Talking Through a Helical Binder for a Deinococcus TPR Domain

Target, a tetratricopeptide repeat domain protein from Deinococcus: MTPLFVLTSLVRLRAEWGKTPGVPVPVMLRSKIFAFLGQLAKATEAVEQVHAFAVQARDARTSADRRAALDALERAALALGGTP

Starting binder, a 94-residue minibinder: SEETEEEKEEKKELLEFLKEQMKEIFAKNPELKRVFEKFGIDEFLKAKTEEEFQKVIKKMLSDPEIREVAAENPKGFAKILFILAVQFSISKDS

Co-folded model of the target and the binder:
């Protein structure tokens, strides 16, 4: 099991954890885990947009469409650093 | 703000794994390696705040050569950025 798979599994566990009552979670670790999972989810969403716009740039038929896709890619990539 | 020794070790192992994943992608994608090394993986690793990380991204994506590589290899480019973003999330000041 790779650490990247572990990170993805942690996002899924967060979603399933809310459905599994009775499992104790240490209070200190709970807040750190949720903050990290929140950042991972934001990074995942932003990178999916980066990939989509990169594909759009690859498939663009005009220079204007390619430039517009790459400009959109830049905006999506800026979300990786957090919310403005 | 205080980390346990177990948290520090897990963090270190994850950072090393991500570094290895990036090396594997670069080995298979020499143009990707060239542009990210030219611009500076080091600049991403030095960023400790969200503002610093955003400045590095903006500076990188103003470079036409890097933009062209993103269009030529969307999946590889996206994977490298994801790895860098996760490394940042692990390492940033809170």
């Amino acid at each position: 099991m790779t650490p990247l798979f572990v990170l993805t599994s942690l996002v899924r566990l967060r979603a399933e954890w809310g459905k599994t009552p009775g499992v104790p979670v240490p209070v200190m670790l709970r807040s750190k885990i949720f903050a990290f999972l929140g950042q991972l989810a934001k990074a995942t969403e932003a990178v999916e947009q980066v990939h989509a716009f990169a594909v759009q740039a690859r498939d663009a038929r005009t220079s204007a469409d390619r430039r517009a896709a790459l400009d959109a890619l830049e905006r999506a990539a800026l979300a990786l650093g957090g919310t403005p | 703000s205080e980390e346990t020794e177990e948290e520090k070790e897990e963090k270190k192992e994850l950072l090393e794994f991500l570094k290895e994943q990036m090396k594997e992608i670069f080995a298979k994608n020499p143009e990707l390696k060239r542009v990210f090394e030219k611009f500076g993986i080091d600049e991403f690793l030095k960023a400790k705040t969200e503002e610093e990380f955003q400045k590095v991204i903006k500076k990188m994506l103003s470079d036409p050569e890097i933009r062209e590589v993103a269009a030529e290899n969307p999946k590889g480019f996206a994977k490298i950025l994801f790895i860098l973003a996760v490394q940042f999330s692990i390492s940033k000041d809170s």

Tetratricopeptide repeats are helical motifs that commonly mediate contacts between proteins. Every verdict on binding here comes from a predicted interface, and the structures are modelled too; nothing has been measured.

Let's look at the site. The target offers a greasy surface, with L40, V47, V50, L73 and L80 among its residues, and charged residues around it: K32, R66, D71 and E74. In the starting model, the binder's helix 6 covers much of the greasy part with F77, A78, L81, F82, A85 and I90. Helix 4 brings L61 to the target's L73 and E74, and Q54 to L78. On helix 5, R67 bridges D71 and E74, while E68 pairs with R66. Helix 1 adds F17 against P3 and L4. This starting design is our first current lead, and each trial changes a few residues of whichever design leads at the time.

Trial 1. The swaps are F17V, E50L and K92L. In the lead, F17 on helix 1 rests against the target's P3 and L4, E50 on helix 4 sits on G81 and G82, and K92 near the end of helix 6 only brushes Q39. Mutant F17V/E50L/K92L; the target binding is predicted to be strongly diminished, so the lead stays. The model gives no trustworthy placement, so new contacts can't be read. One possible reason is that valine is smaller than phenylalanine and fills less space beside P3 and L4.

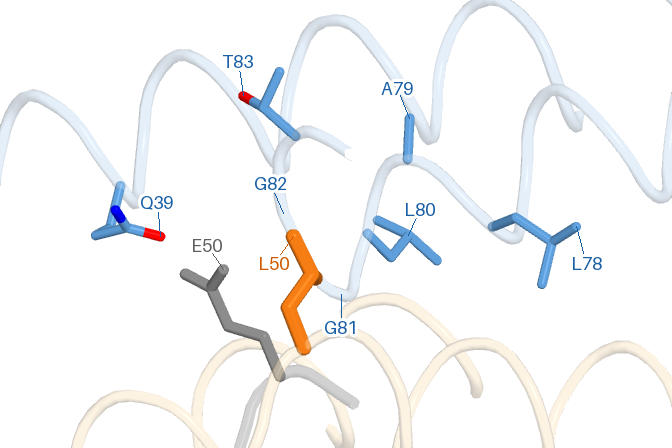
Close-up of E50L laid onto the earlier design's pose, near target residues L80, G81, G82 and T83, with the old side chain gray, the new one orange and the target blue. The close-ups each come from a single predicted structure, whose polar contacts are dashed; some don't hold up in repeat predictions, and the text doesn't count them.

Trial 2. F17 changes again, now F17L, joined by A70N and K75E. A70 on helix 5 lightly touches A54 and L73, and K75 on helix 6 lightly touches H51. It is F17L/A70N/K75E that is being evaluated, and the resulting binder is predicted to be a far looser binder of the target than the current lead, which is kept. Again the binding pose is too uncertain to interpret. Leucine stays greasy but lacks the aromatic ring, which may matter here; A70N also places a polar group near L73, and the trial can't separate the two.

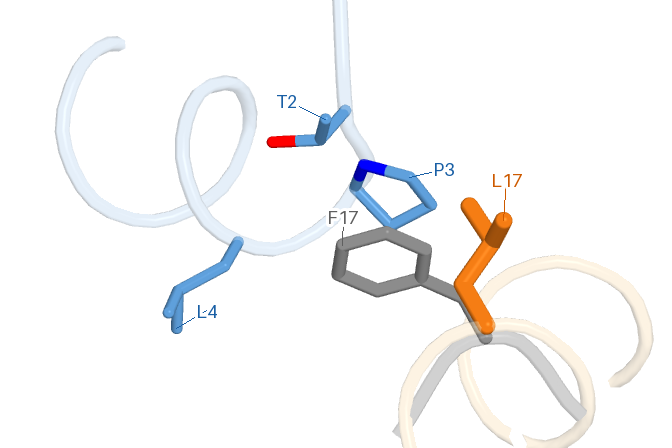
Close-up of F17L laid onto the earlier design's pose, with target residues T2, P3 and L4.

Trial 3. Here we have L61M, K75Y and A78L. L61 on helix 4 packs against L73 and E74, K75 grazes H51, and the small A78 on helix 6 sits on H51. L61M/K75Y/A78L in the binder: likely a much poorer binder than the current lead, which remains. No reliable contacts come out of the model. A plausible reason is size, since leucine needs more room than alanine beside H51.

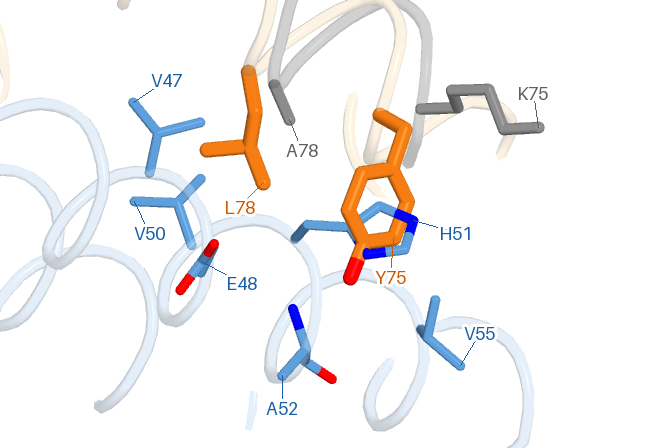
Close-up of A78L and K75Y laid onto the earlier design's pose, with target residues V47, V50, H51 and V55 among those drawn.

Trial 4. The swaps are E3W and K58Y. E3, in the loop before helix 1, lightly touches K32; K58 on helix 4 lightly touches E74 and L78. So, the E3W/K58Y variant versus the current lead: the variant is predicted to bind much weaker, and the lead holds. The model doesn't settle on a pose. Both swaps remove a charge that sits near an opposite one, E3 by K32 and K58 by E74, and that may be part of the cost.

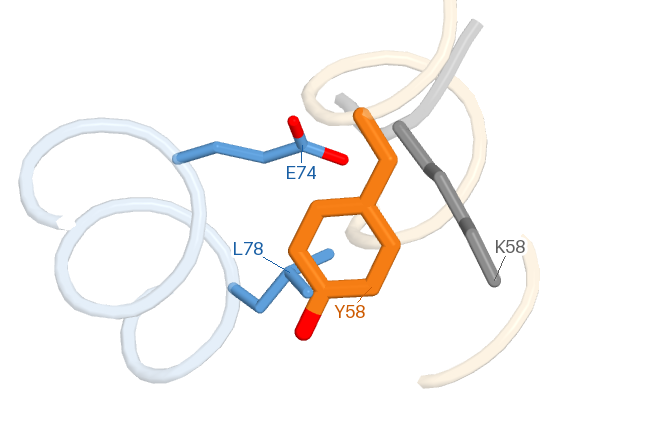
Close-up of K58Y laid onto the earlier design's pose, with target residues E74 and L78.

Trial 5. Now E2D and Q54E. E2 has no steady contact with the target. Q54 on helix 4 uses its side chain to hydrogen-bond to the backbone of L78, and also packs on L78 and G81. Computationally, the binder carrying E2D/Q54E is predicted to bind very unfavorably compared with the current lead, so nothing carries forward. Its interface can't be read with confidence. Q54E looks the likelier culprit, perhaps because it puts a negative charge where a neutral amide had been bonding.

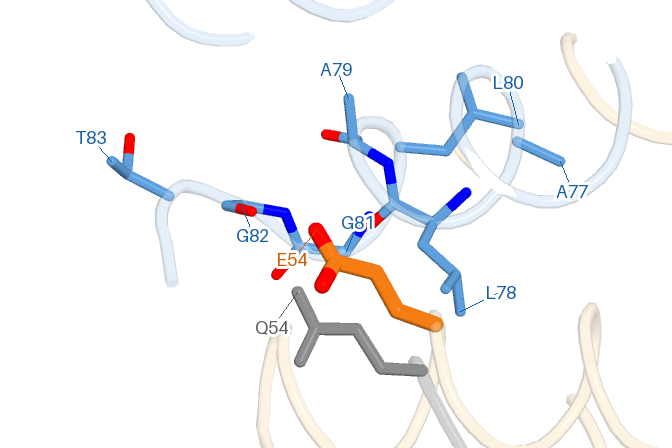
Close-up of Q54E laid onto the earlier design's pose, with target residues L78, L80, G81 and G82 among those drawn.

Trial 6. Two familiar positions return as K58L and A78I. K58 is the residue lying near E74 and L78, and A78 the small one on H51. With K58L/A78I installed, the binder is expected to prove far inferior, and the lead is unchanged. The prediction offers no dependable pose. Isoleucine, like the leucine tried before, is bulkier than alanine and may crowd H51, though K58L also discards a positive charge near E74.

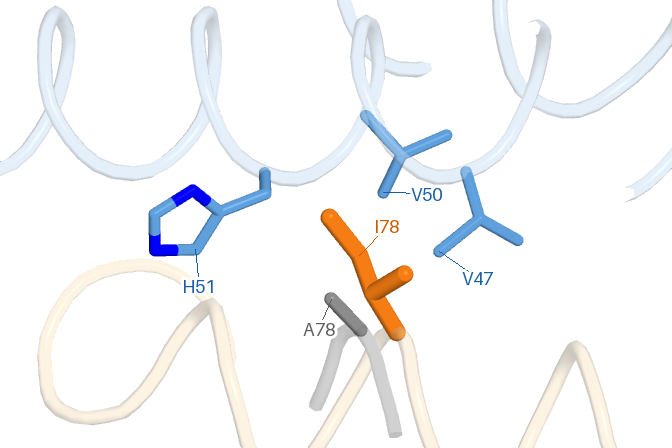
Close-up of A78I laid onto the earlier design's pose, with target residues V47, V50 and H51.

Trial 7. The swaps are E68T and K75I. E68 on helix 5 forms a salt bridge with R66, and K75 lightly touches H51. Mutant E68T/K75I; the target binding is predicted to be greatly diminished, and the lead stands. We get no interface worth reading. Threonine carries no charge, so it can't replace the salt bridge to R66, which is a likely contributor.

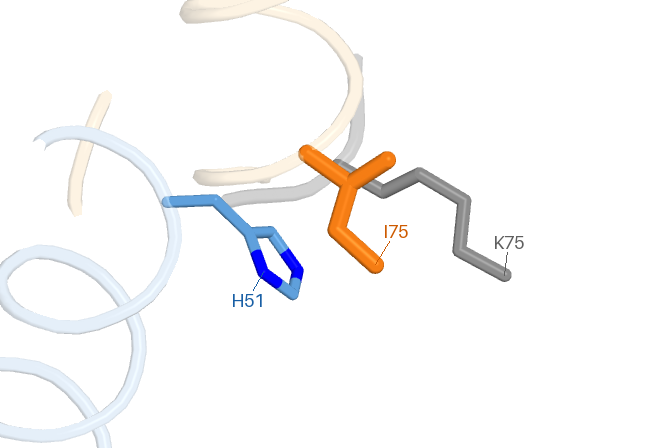
Close-up of K75I laid onto the earlier design's pose, with target residue H51.

Trial 8. We take R67K, A71L and S89A. R67 on helix 5 packs on L70 and bridges D71 and E74; A71 packs on A57; S89 on helix 6 lightly touches F36 and Q39. It is R67K/A71L/S89A that is being evaluated, and the resulting binder is predicted to be a looser binder of the target than the current lead, which stays. This time there are contacts to read. The pose shifts, K67 finds no steady partner, and E68 loses R66, although L71 now reaches A54, A57 and R58. Lysine keeps the positive charge, so the likely trouble is that it doesn't recover arginine's bridges.

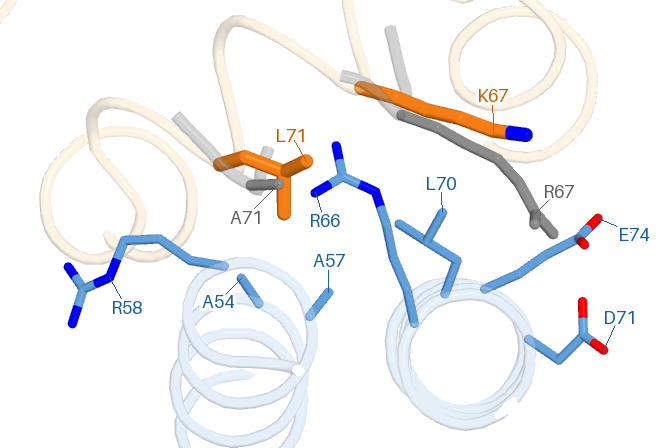
Close-up of A71L and R67K, with target residues A57, R58, L70, D71 and E74 among those drawn.

Trial 9. The swaps are K58R and K75E. K58 lies by E74 and L78, and K75 by H51. K58R/K75E in the binder: likely a better binder than the current lead, so both swaps carry forward into a new lead. R58 now packs on L78, and E75 lightly touches M1, T2 and H51, while F17 gives up L4. Arginine keeps a positive charge near E74, which tyrosine and leucine did not, and that may help. These modest contact changes don't fully explain the gain, and the two swaps aren't separated.

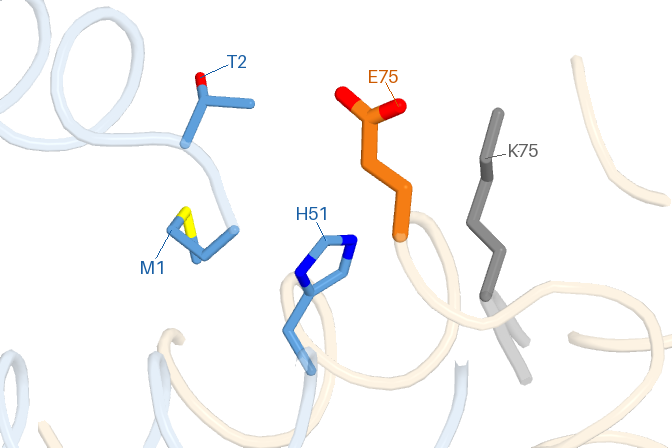
Close-up of K75E, with target residues M1, T2 and H51.

Trial 10. On the new lead come E75N, A78W and K79I, all on helix 6. E75 lightly touches M1, T2 and H51, A78 packs on H51, and K79 packs on F5. So, the E75N/A78W/K79I variant versus the current lead: the variant is predicted to bind far weaker, and the lead remains. No firm pose emerges. Tryptophan is far larger than alanine, so crowding beside H51 is a reasonable guess.

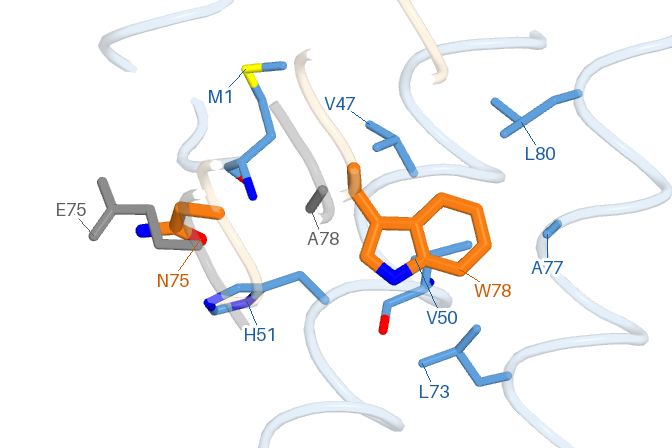
Close-up of A78W and E75N laid onto the earlier design's pose, with target residues M1, V50, H51 and L80 among those drawn.

Trial 11. The swaps are L14Q, L81D and F82W. L14 on helix 1 packs on L13, L81 on helix 6 on L80, and F82 on V6, L40, A43, T44 and V47. Computationally, the binder carrying L14Q/L81D/F82W is predicted to bind very unfavorably compared with the current lead, which is kept. The model can't place it convincingly. L81D sets a negative charge against greasy L80, a probable penalty, though F82W alters the neighboring contact too.

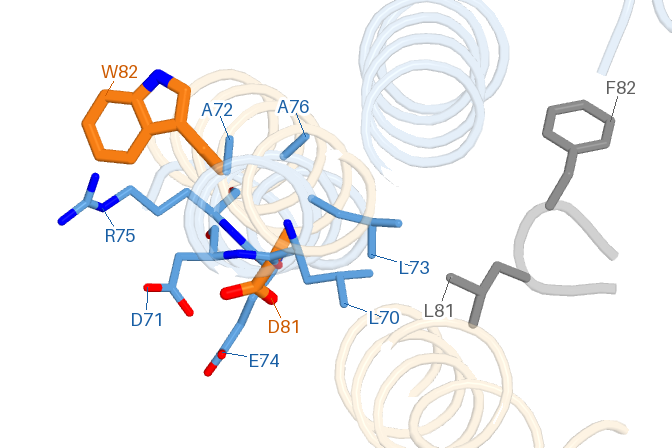
Close-up of F82W and L81D laid onto the earlier design's pose, with target residues L70, D71, L73 and E74 among those drawn.

Trial 12. Here are E7V, L61R and A85V. E7 on helix 1 packs on L29, L61 on L73 and E74, and A85 on helix 6 on L80. With E7V/L61R/A85V installed, the binder is expected to prove far inferior, so the lead is untouched. Its contacts are left unresolved. A charged arginine is a poor stand-in for leucine against L73, even with E74 close by, and that may count here.

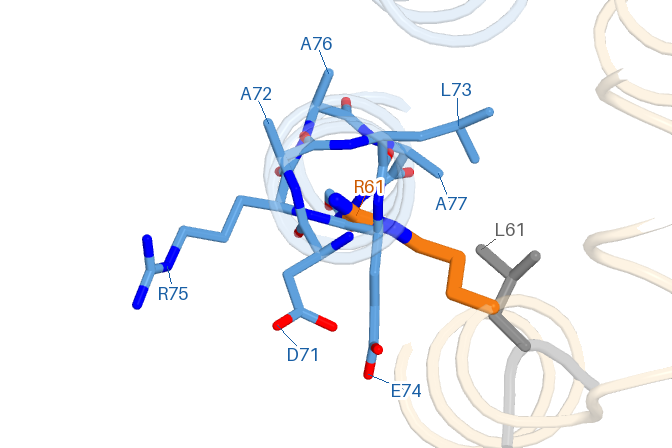
Close-up of L61R laid onto the earlier design's pose, with target residues D71, L73, E74 and L78 among those drawn.

Trial 13. A71L comes back, with E50K and K79Q. E50 packs on G81 and G82, A71 on A57, and K79 on F5. Mutant E50K/A71L/K79Q; the target binding is predicted to be diminished, and the lead stays. K50 only skims G81, G82, T83 and P84, and Q79 moves to P3. L71 again gains A54 and R58, yet the unchanged R67 loses D71 and E74, and P74 loses R58. Perhaps the larger leucine disturbs its neighbors.

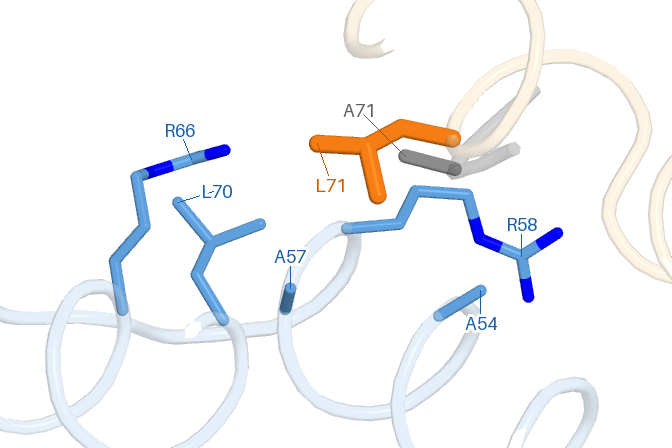
Close-up of A71L, with target residues A54, A57, R58, R66 and L70.

Trial 14. The swaps are S1T, L81Q and D93E. S1 has no steady contact, L81 packs on L80, and D93, in the tail, lightly touches K32 and Q39. It is S1T/L81Q/D93E that is being evaluated, and the resulting binder is predicted to be a far looser binder of the target than the current lead, which remains. Q81 barely meets L80 and E93 loses its light contacts, while E10 gains M28. Polar glutamine probably suits greasy L80 less well than leucine.

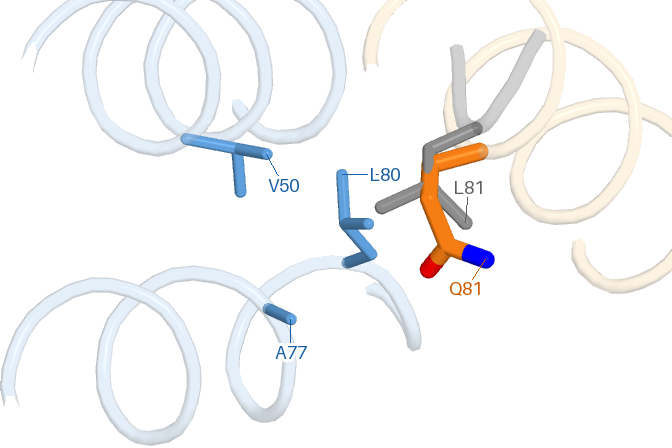
Close-up of L81Q, with target residues V50, A77 and L80.

Trial 15. We try L61H, R67F and I90W. L61 packs on L73 and E74, R67 packs on L70 and bridges D71 and E74, and I90 on helix 6 packs on F36. L61H/R67F/I90W in the binder: likely a much poorer binder than the current lead, so none is kept. The pose isn't reliable enough to show new contacts. Phenylalanine has no charge with which to answer D71 and E74, a likely loss.

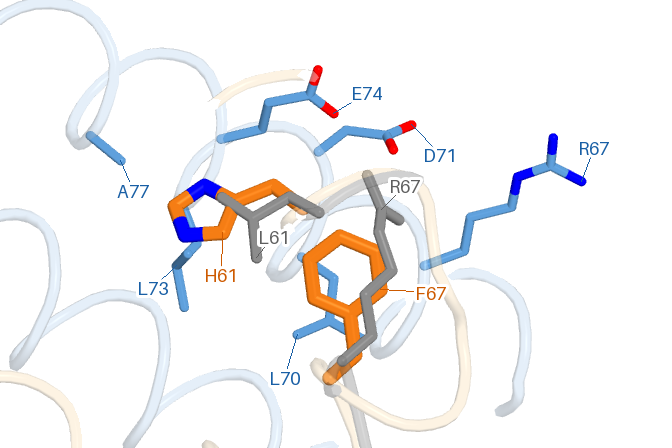
Close-up of R67F and L61H laid onto the earlier design's pose, with target residues L70, D71, L73 and E74 among those drawn.

Trial 16. The swaps are E3Q, L61Y and K79R. E3 lightly touches K32, L61 packs on L73 and E74, and K79 packs on F5. So, the E3Q/L61Y/K79R variant versus the current lead: the variant is predicted to bind far weaker, and the lead holds. There is no settled interface to examine. Tyrosine is bulkier than leucine and carries a polar hydroxyl, so it may fit poorly beside L73.

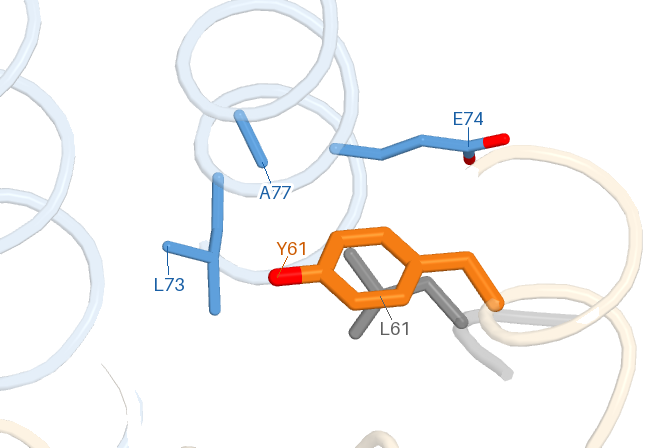
Close-up of L61Y, with target residues L73, E74 and A77.

Trial 17. Two neighbors on helix 6 change: L81V and F82I. L81 packs on L80, and F82 on V6, L40, A43, T44 and V47. Computationally, the binder carrying L81V/F82I is predicted to bind very unfavorably compared with the current lead, which stays. The modelled pose is too doubtful to read. Both replacements are still greasy but smaller, so lost bulk is a fair inference.

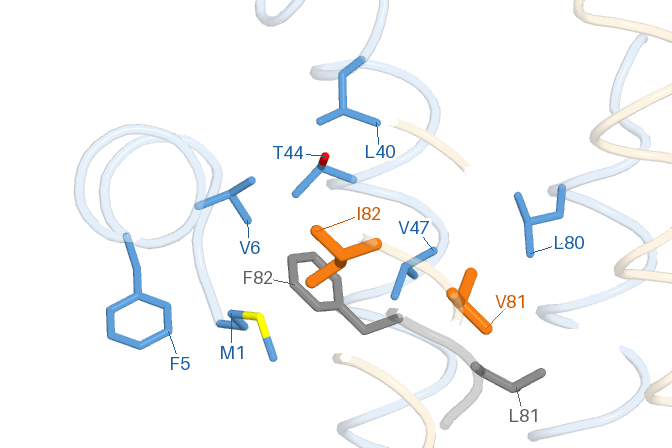
Close-up of F82I and L81V, with target residues V6, L40, V47 and L80 among those drawn.

Trial 18. The swaps are K23E, I83L and S89I. K23 on helix 1 and I83 on helix 6 have no steady target contact; S89 packs on Q39. With K23E/I83L/S89I installed, the binder is expected to prove superior, and all three carry forward. I89 now packs on F36, Q39, L40 and G81, L83 lightly touches V6, E23 still touches nothing steadily, and E50 gains a hydrogen bond to T83. Greasy isoleucine probably suits F36 and L40 better than polar serine, though the trio isn't separated.

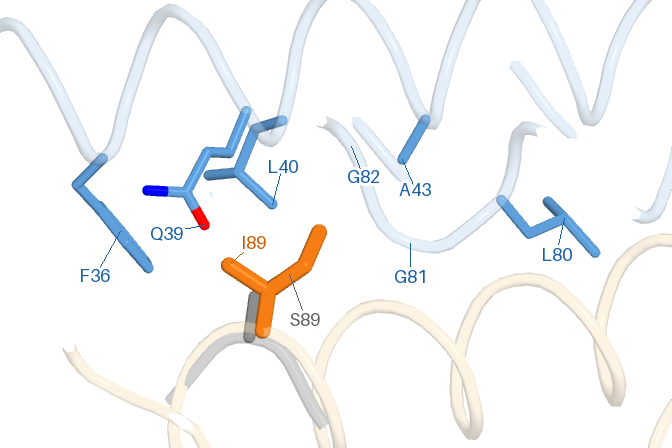
Close-up of S89I, with target residues F36, Q39, L40 and G81 among those drawn.

That lead is the best design overall, predicted to be far better than the start. It carries K23E, K58R, K75E, I83L and S89I: SEETEEEKEEKKELLEFLKEQMEEIFAKNPELKRVFEKFGIDEFLKAKTEEEFQKVIRKMLSDPEIREVAAENPEGFAKILFLLAVQFIISKDS

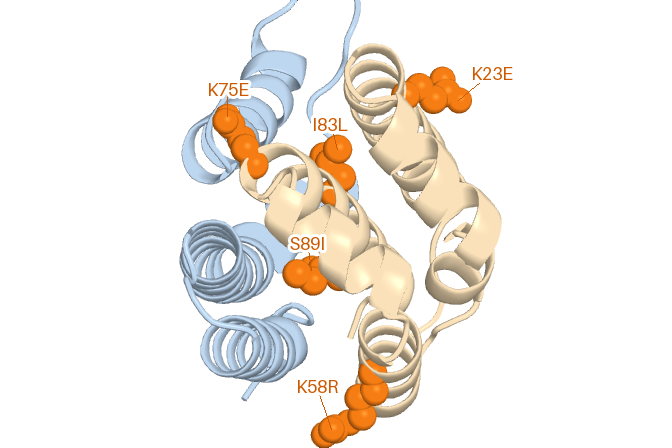
The whole final complex, with the target pale blue, the binder pale orange, and the side chains that differ from the start as orange spheres.

So what does this target want from a binder? The predictions favor a greasy face on helix 6: F82 against V6, A43 and V47, L81 against L80, and I89 against F36 and L40. Smaller, polar or charged replacements at 81 fare badly, as do tryptophan and isoleucine at 82, always in company. Position 78, beside H51, seems to want a small residue, since leucine, isoleucine and tryptophan all sit in losing sets. Position 61 favors leucine next to L73; methionine, arginine, histidine and tyrosine all appear in sets that fall.

Charge matters around that core. Arginine at 67 meets D71 and E74, glutamate at 68 meets R66, and arginine is the favored choice at 58, near E74 and L78. Keep Q54, whose side chain bonds to the backbone of L78. Position 75 is less clear: glutamate appears in both a losing and a winning set, so its partners matter.

Avoid adding bulk at 71, where leucine gains contacts but twice comes with a weaker prediction and lost bridges at 67. Most swaps were tested together, so treat these as leanings, best checked one change at a time.